A lone aspartate is the only acidic residue in a site otherwise made of small or nonpolar side chains, a few polar ones and arginines. The site lies on a STAS domain-containing protein from Nocardioides, and the binder is a 67-residue minibinder. Every structure and outcome described here is a computational prediction, not a measurement.

Target: MEFTSLLTQHDDHADLAVSGELDAFTAGQVRRQVDDAVFDGFEDFVVDVSDVTFVDAGGLSVFVRLRNAMAVRGGAMTITVASPRFRQVTGVAGLAAAFGLDVTAVDDGHLVKGCAVRR

Starting binder: MEKDELIEIALILVKEFKKKYNGKQIEINYKDSKLIFKSEDEAESFFEKQDKETLENILDYLLEELQ

This is the structural model for those sequences.
Amino acid sequence: MEFTSLLTQHDDHADLAVSGELDAFTAGQVRRQVDDAVFDGFEDFVVDVSDVTFVDAGGLSVFVRLRNAMAVRGGAMTITVASPRFRQVTGVAGLAAAFGLDVTAVDDGHLVKGCAVRR
Amino acid sequence: MEKDELIEIALILVKEFKKKYNGKQIEINYKDSKLIFKSEDEAESFFEKQDKETLENILDYLLEELQ
């Protein structure tokens, strides 16, 4: 899967969809898109990482950056869908709570708090 | 700066290592060296001295070790 990063600006939020390998090489494009939307005044970002097949620390730093920017201006980063690999790496990194992906180990029977879902 | 976000991740990973390994102090094997931190402040000082590429390599190693 080729890497793609698409940011779409709506009236009251920005959508960010990332696909493929998100790493130190590819993160720059995403970071630039995020920075531009933050400069344009967006306070809510809806993030779809359902097609991210690989992510490392360089890739994760983009979402730390976005979350911190939203915290400063009182907005939110909401990850609505995340791939199994993205969930695994964020869980291992201790970032699940920060990204709103804090899943108790319980898709099968416990309380689950997953990605924020629109609807 | 990009490095600041990487340092934030680094400190979170250090905490995860401390939890996983029941650590009184944080010991991390990296390449042929052992990184030992007695506190999060000591770890932060260490990470701040590293260039971005070195920090990325350390973090990717830590991510692999935690899996």

The binder meets the target with helix 1, helix 3 and its last residue, and its D60 lies against that aspartate, the target's D56. Each mutant is built on the working design, the best so far, and compared with it. All swaps are in the binder.

## Mutant 1

The swaps are E5->S, L6->H and Q67->F. E5 lies along the target's S61 and V64 and forms a salt bridge with R65, L6 touches A57 and S61, and Q67 touches V92. Predicted binding is far weaker, with no reliable pose. Losing the salt bridge or the leucine could be responsible, but the effects cannot be separated.

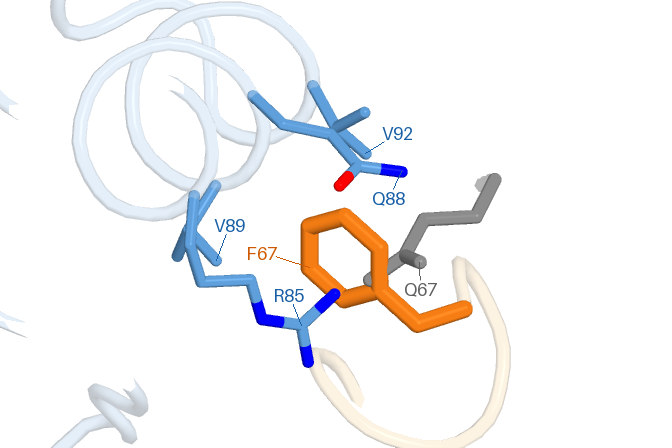
Q67->F near the target's R85, Q88, V89 and V92, with the old side chain gray, the new one orange and the target blue. Here and below, any dashes link polar atoms that lie close in one sampled model; some don't hold up in repeat predictions, and the text doesn't count them.

## Mutant 2

I12->V shortens a helix 1 side chain that rests on the target's G94. The mutant is expected to be a much weaker binder and finds no dependable placement. That is a large response to one methyl group, and may mean the starting interface has little margin.

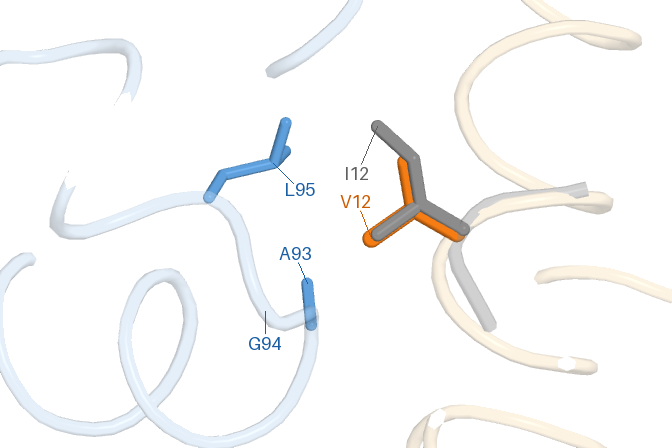
I12->V laid onto the earlier pose, beside the target's A93, G94 and L95.

## Mutant 3

M1->W enlarges a residue that grazes the target's R65, while L59->N makes a contact with A57 polar. The modelled interface deteriorates sharply, leaving the pose uncertain. Tryptophan may crowd the edge, or asparagine may suit the alanine surface poorly.

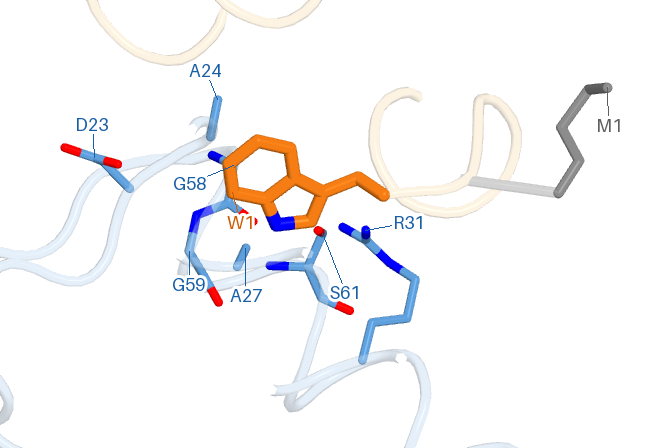
M1->W laid onto the earlier pose, near the target's A24, R31, G58 and S61.

## Mutant 4

L13->A trims the leucine covering the target's A93. This is predicted to destabilize the complex greatly, and no trustworthy pose emerges. A small target residue probably needs a long nonpolar partner to reach it, though the leucine may also support the binder's fold.

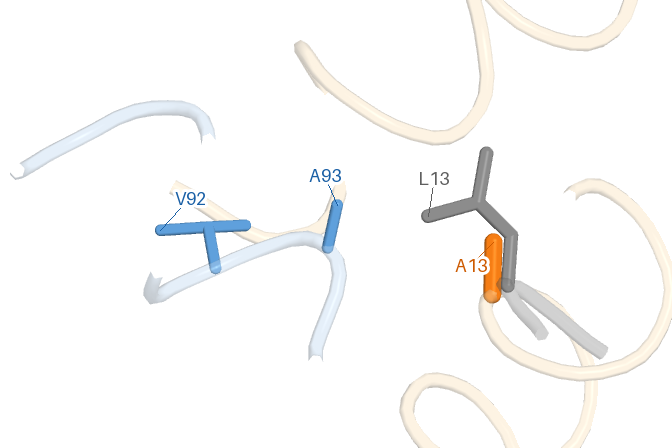
L13->A opposite the target's V92 and A93.

## Mutant 5

E2->D shortens the salt-bridge partner of the target's R31, and L66->D puts an acid where leucine meets V92. Predicted binding is much weaker, without a settled pose. Charge against valine is a plausible cost, as is the shorter reach toward R31.

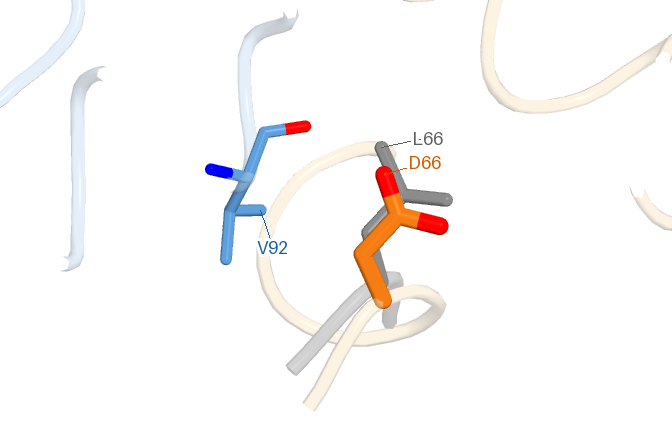
L66->D laid onto the earlier pose, next to the target's V92.

## Mutant 6

This mutant combines E5->D, L6->N and D60->N. E5 spans the target's S61, V64 and R65, and L6 covers A57 and S61. D60 sits by the like-charged D56 and hydrogen-bonds to the backbone of A57.

The modelled interface deteriorates badly. D5 keeps the salt bridge but leaves S61 and V64, N6 only brushes its partners, and N60 keeps the backbone bond. Thinner packing along helix 1 is the likely cost.

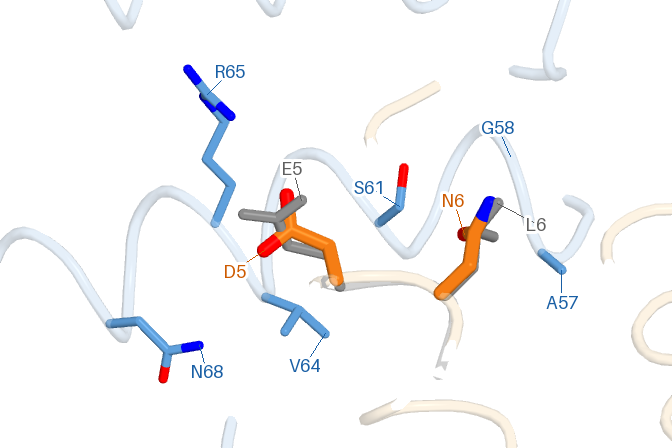
E5->D and L6->N facing the target's A57, S61, V64 and R65.

## Mutant 7

D60->N now comes alone, replacing the acid beside the target's D56. It is predicted to stabilize the complex and enters the working design. N60 keeps the bond to A57's backbone and adds a hydrogen bond to D56. An amide of nearly the same shape presumably relieves charge repulsion while supplying a donor. This also points to the helix 1 swaps as the trouble in mutant 6.

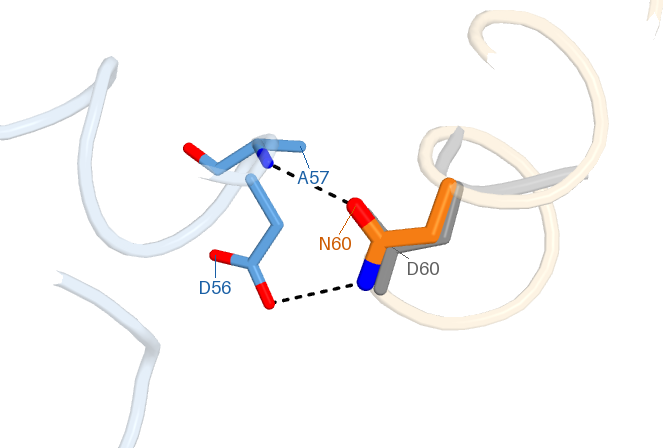
D60->N beside the target's D56 and A57.

## Mutant 8

M1->S, I12->V and E16->Q come together. M1 skims the target's R65, while I12 and E16 both lie against G94. Predicted binding is stronger, and all three are carried forward.

S1 still skims R65, V12 touches G94 and L95, and Q16 touches A93 and G94. Neutral glutamine may sit better near the backbone carbonyls there, but no swap can be credited individually. I12->V was very costly in mutant 2, so its effect appears to depend on the rest of the binder.

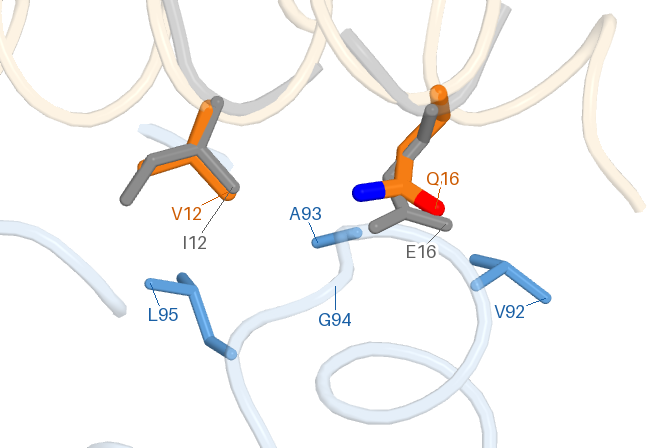
I12->V and E16->Q against the target's V92, A93, G94 and L95.

## Mutant 9

E40->L alters a helix 2 residue with no lasting target contact. Predicted binding is about the same, and the swap is not kept. Leucine does not engage the target either, which probably explains the indifference.

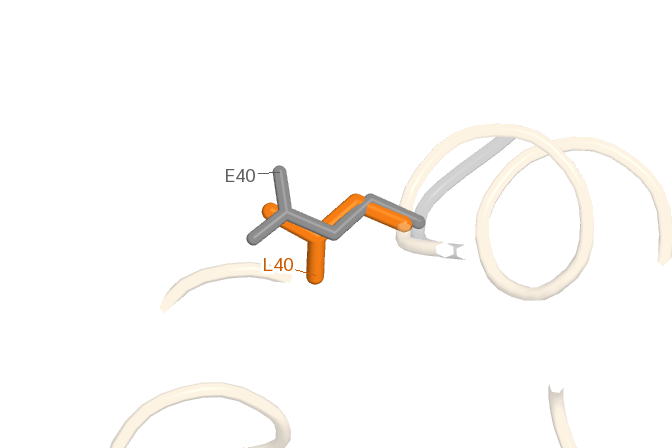
E40->L, with no target residue close enough to draw.

## Mutant 10

L63->K and L66->R put positive charges on helix 3. L63 contacts the target's D56, A57, V89 and A93, and L66 contacts V92. The mutant is expected to be a far weaker binder, with no credible pose. Despite D56 nearby, this patch is mostly nonpolar, and burying charges on it is probably expensive.

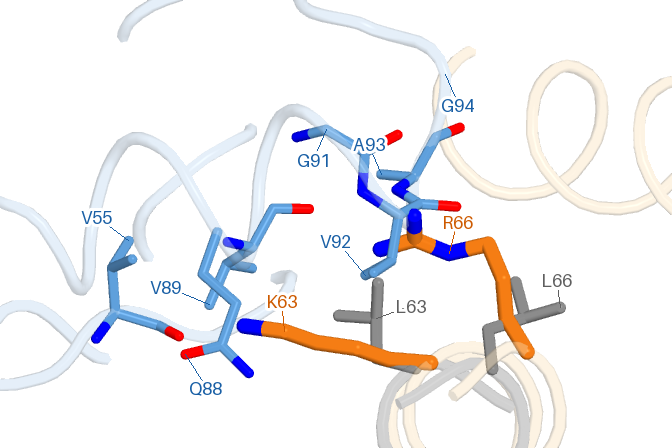
L63->K and L66->R laid onto the earlier pose, near the target's V89, V92 and A93.

## Mutant 11

L66->I exchanges the leucine on the target's V92 for its isomer. The modelled interface holds roughly level, and leucine stays. I66 still meets V92, and the binder's I9 picks up L95. Nonpolar character seems to matter more here than exact branching.

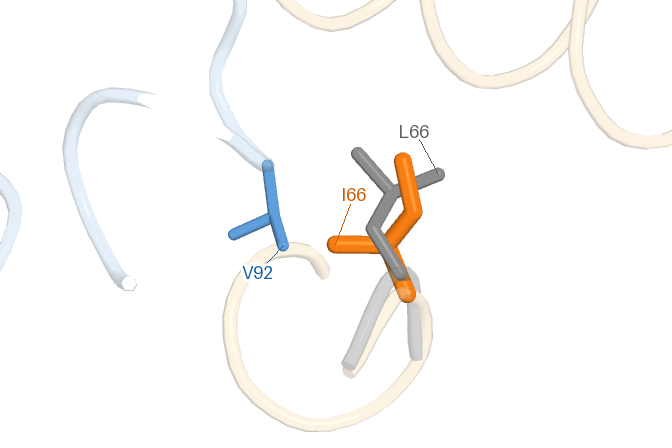
L66->I against the target's V92.

## Mutant 12

L6->S and Q67->N shorten two side chains. L6 covers the target's A57 and S61, while Q67 now hydrogen-bonds to R85 and Q88 and touches V92. The pair is predicted to destabilize the complex. S6 only grazes S61, and N67 retains just the bond to Q88. Both seem too short for their former partners, and either could explain the loss.

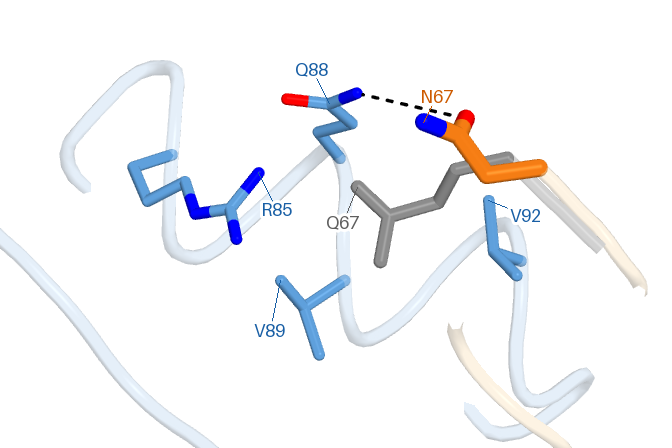
Q67->N near the target's R85, Q88 and V92.

## Mutant 13

E8->T changes a residue that touches the target's V64 and hydrogen-bonds to N68, and S39->T changes a loop residue without steady target contact. Predicted binding is essentially unchanged, so neither is adopted. T8 keeps V64 but loses N68, and the binder's E5 slips off S61. The bond to N68 appears dispensable.

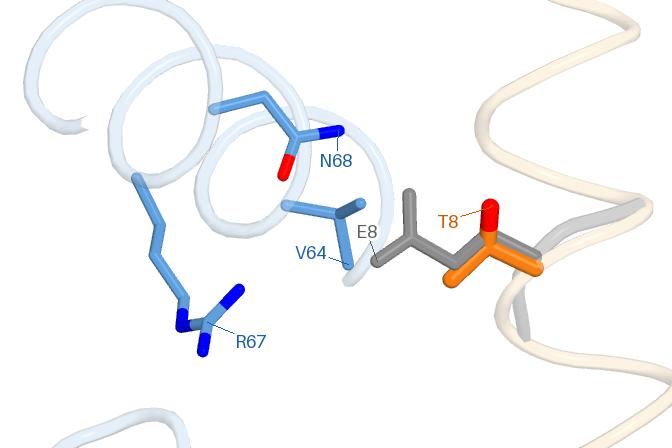
E8->T beside the target's V64 and N68.

## Mutant 14

E8->L, I9->F and V12->A reshape helix 1. E8 meets the target's V64 and N68, I9 sits among L60, S61 and V64, and V12 meets G94 and L95. The modelled interface deteriorates severely.

F9 now contacts A57, L60, A93 and L95, L8 reaches A116 near the target's C-terminus, and A12 just brushes A93. The binder's E5 loses S61 and V64, and L6 loses A57. The helix appears displaced, perhaps by the bulky ring.

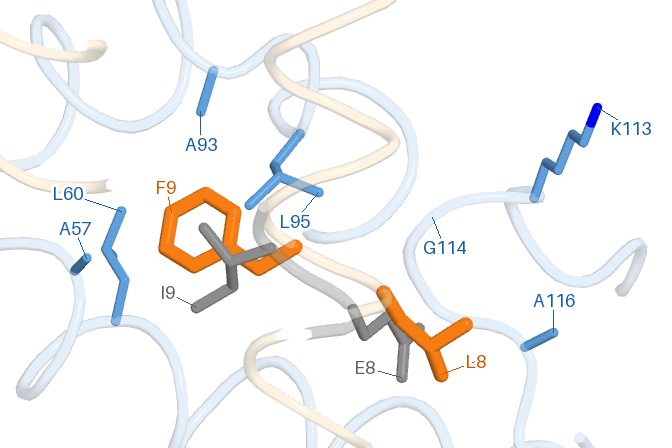
I9->F and E8->L with the target's A57, L60, A93, L95 and A116.

## Mutant 15

E5->D shortens the acid spanning the target's S61, V64 and R65, and L59->A trims a contact with A57. The complex is predicted to be about as stable, and the working design stands.

D5 holds only R65, salt bridge intact, and A59 hardly reaches A57. The binder's I9 gains A57 as L6 and L63 lose it, and L63 also leaves A93. Since D5 is tolerated here, L6->N becomes the likelier culprit in mutant 6, although the backgrounds differ.

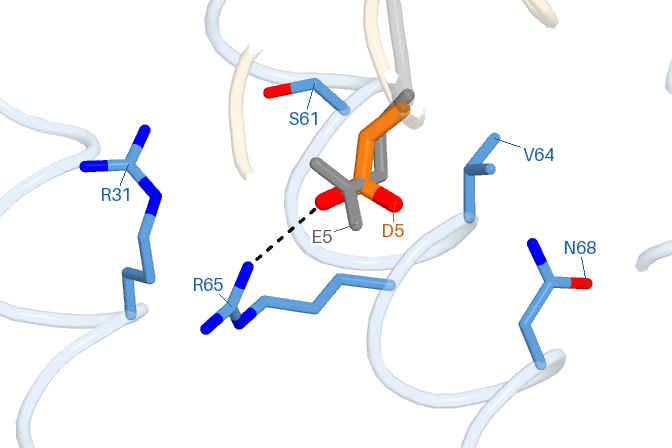
E5->D near the target's S61, V64 and R65.

## Mutant 16

I9->T and L13->Y add hydroxyl groups to helix 1, where I9 meets the target's L60, S61 and V64, and L13 meets A93. Predicted binding is far weaker, and the pose is unresolved. Threonine may offer too little nonpolar surface, or tyrosine too much bulk.

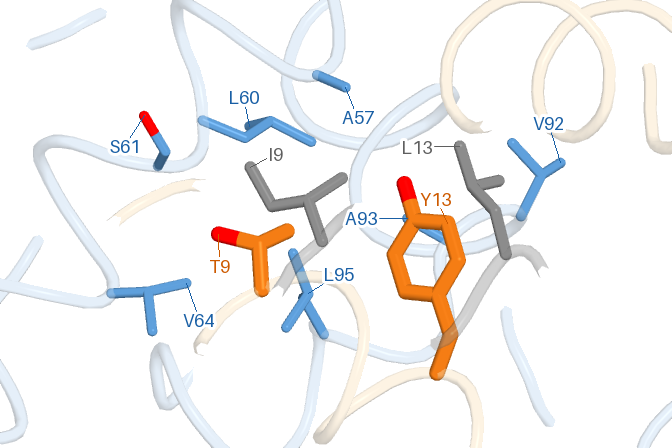
I9->T and L13->Y laid onto the earlier pose, near the target's L60, S61, V64 and A93.

## Mutant 17

N29->P lies in strand 1 and L55->I in helix 3, and neither original residue steadily touches the target. The modelled interface improves, and both swaps join the working design.

The new residues also stay clear of the target. The binder's Q16 trades its packing for hydrogen bonds to the backbone of V92 and A93, L63 gains V92, and V12 loses L95. A subtle adjustment of the fold may be responsible, but the contacts do not show how.

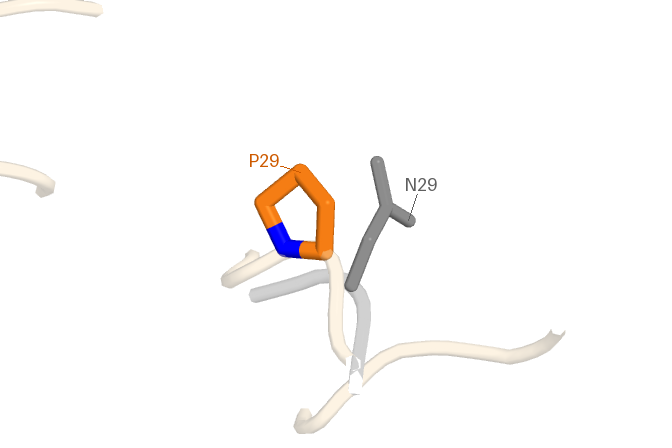
N29->P, with no target residue close enough to draw.

## Mutant 18

L6->F enlarges the residue on the target's A57 and S61, while I26->F and E65->A alter positions without steady target contact. This is expected to be a weaker binder.

F6 adds the target's G58, V12 regains L95, and Q16 again rests against A93 and G94. However, Q16 loses its bond to A93's backbone, L63 leaves V92, and E5 leaves S61. Either new ring could have shifted the fit.

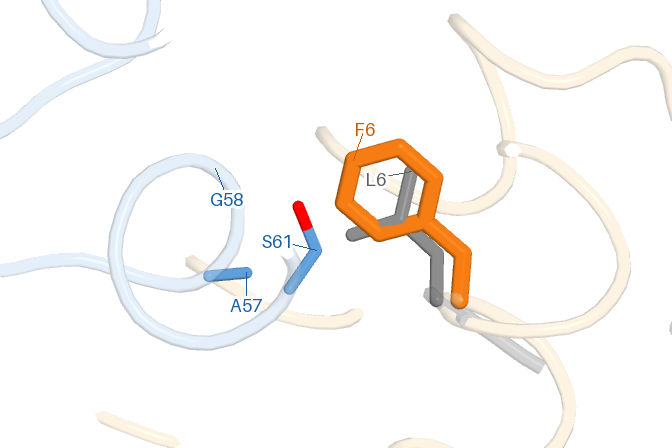
L6->F over the target's A57, G58 and S61.

## The final design

The best design is mutant 17, carrying M1->S, I12->V, E16->Q, N29->P, L55->I and D60->N. Its interface is confidently modelled, and predicted binding is far stronger than at the start.

Final binder: SEKDELIEIALVLVKQFKKKYNGKQIEIPYKDSKLIFKSEDEAESFFEKQDKETIENILNYLLEELQ

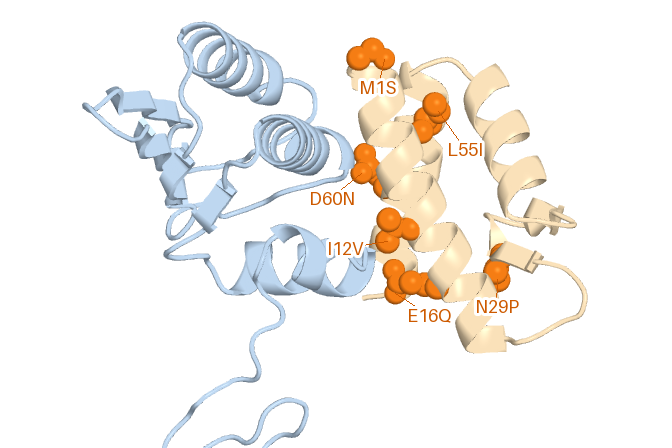
The final complex, with the target pale blue, the binder pale orange and side chains that differ from the start as orange spheres.

## What this target wants

The predictions favor aliphatic side chains at the center: binder L6 on the target's A57 and S61, I9 on L60 and V64, L13 on A93, L63 on A57, V92 and A93, and leucine or isoleucine at 66 on V92. Of these, only positions 13 and 66 were changed alone.

Opposite the target's D56, they favor neutral asparagine at binder position 60, although the final model retains only its bond to A57's backbone. Around the edge, the favored design has acids at 2 and 5 for the target's R31 and R65, and glutamines at 16 and 67 for the V92 and A93 backbone and for R85. Binder positions 8 and 59 appear able to take smaller residues, while valine at 12 depends on context.

The predictions disfavor trimming L13 and, on the evidence of combined swaps, placing charges at 63 or 66, polar residues at 6 or 9, or aromatic rings on the binding face of helix 1.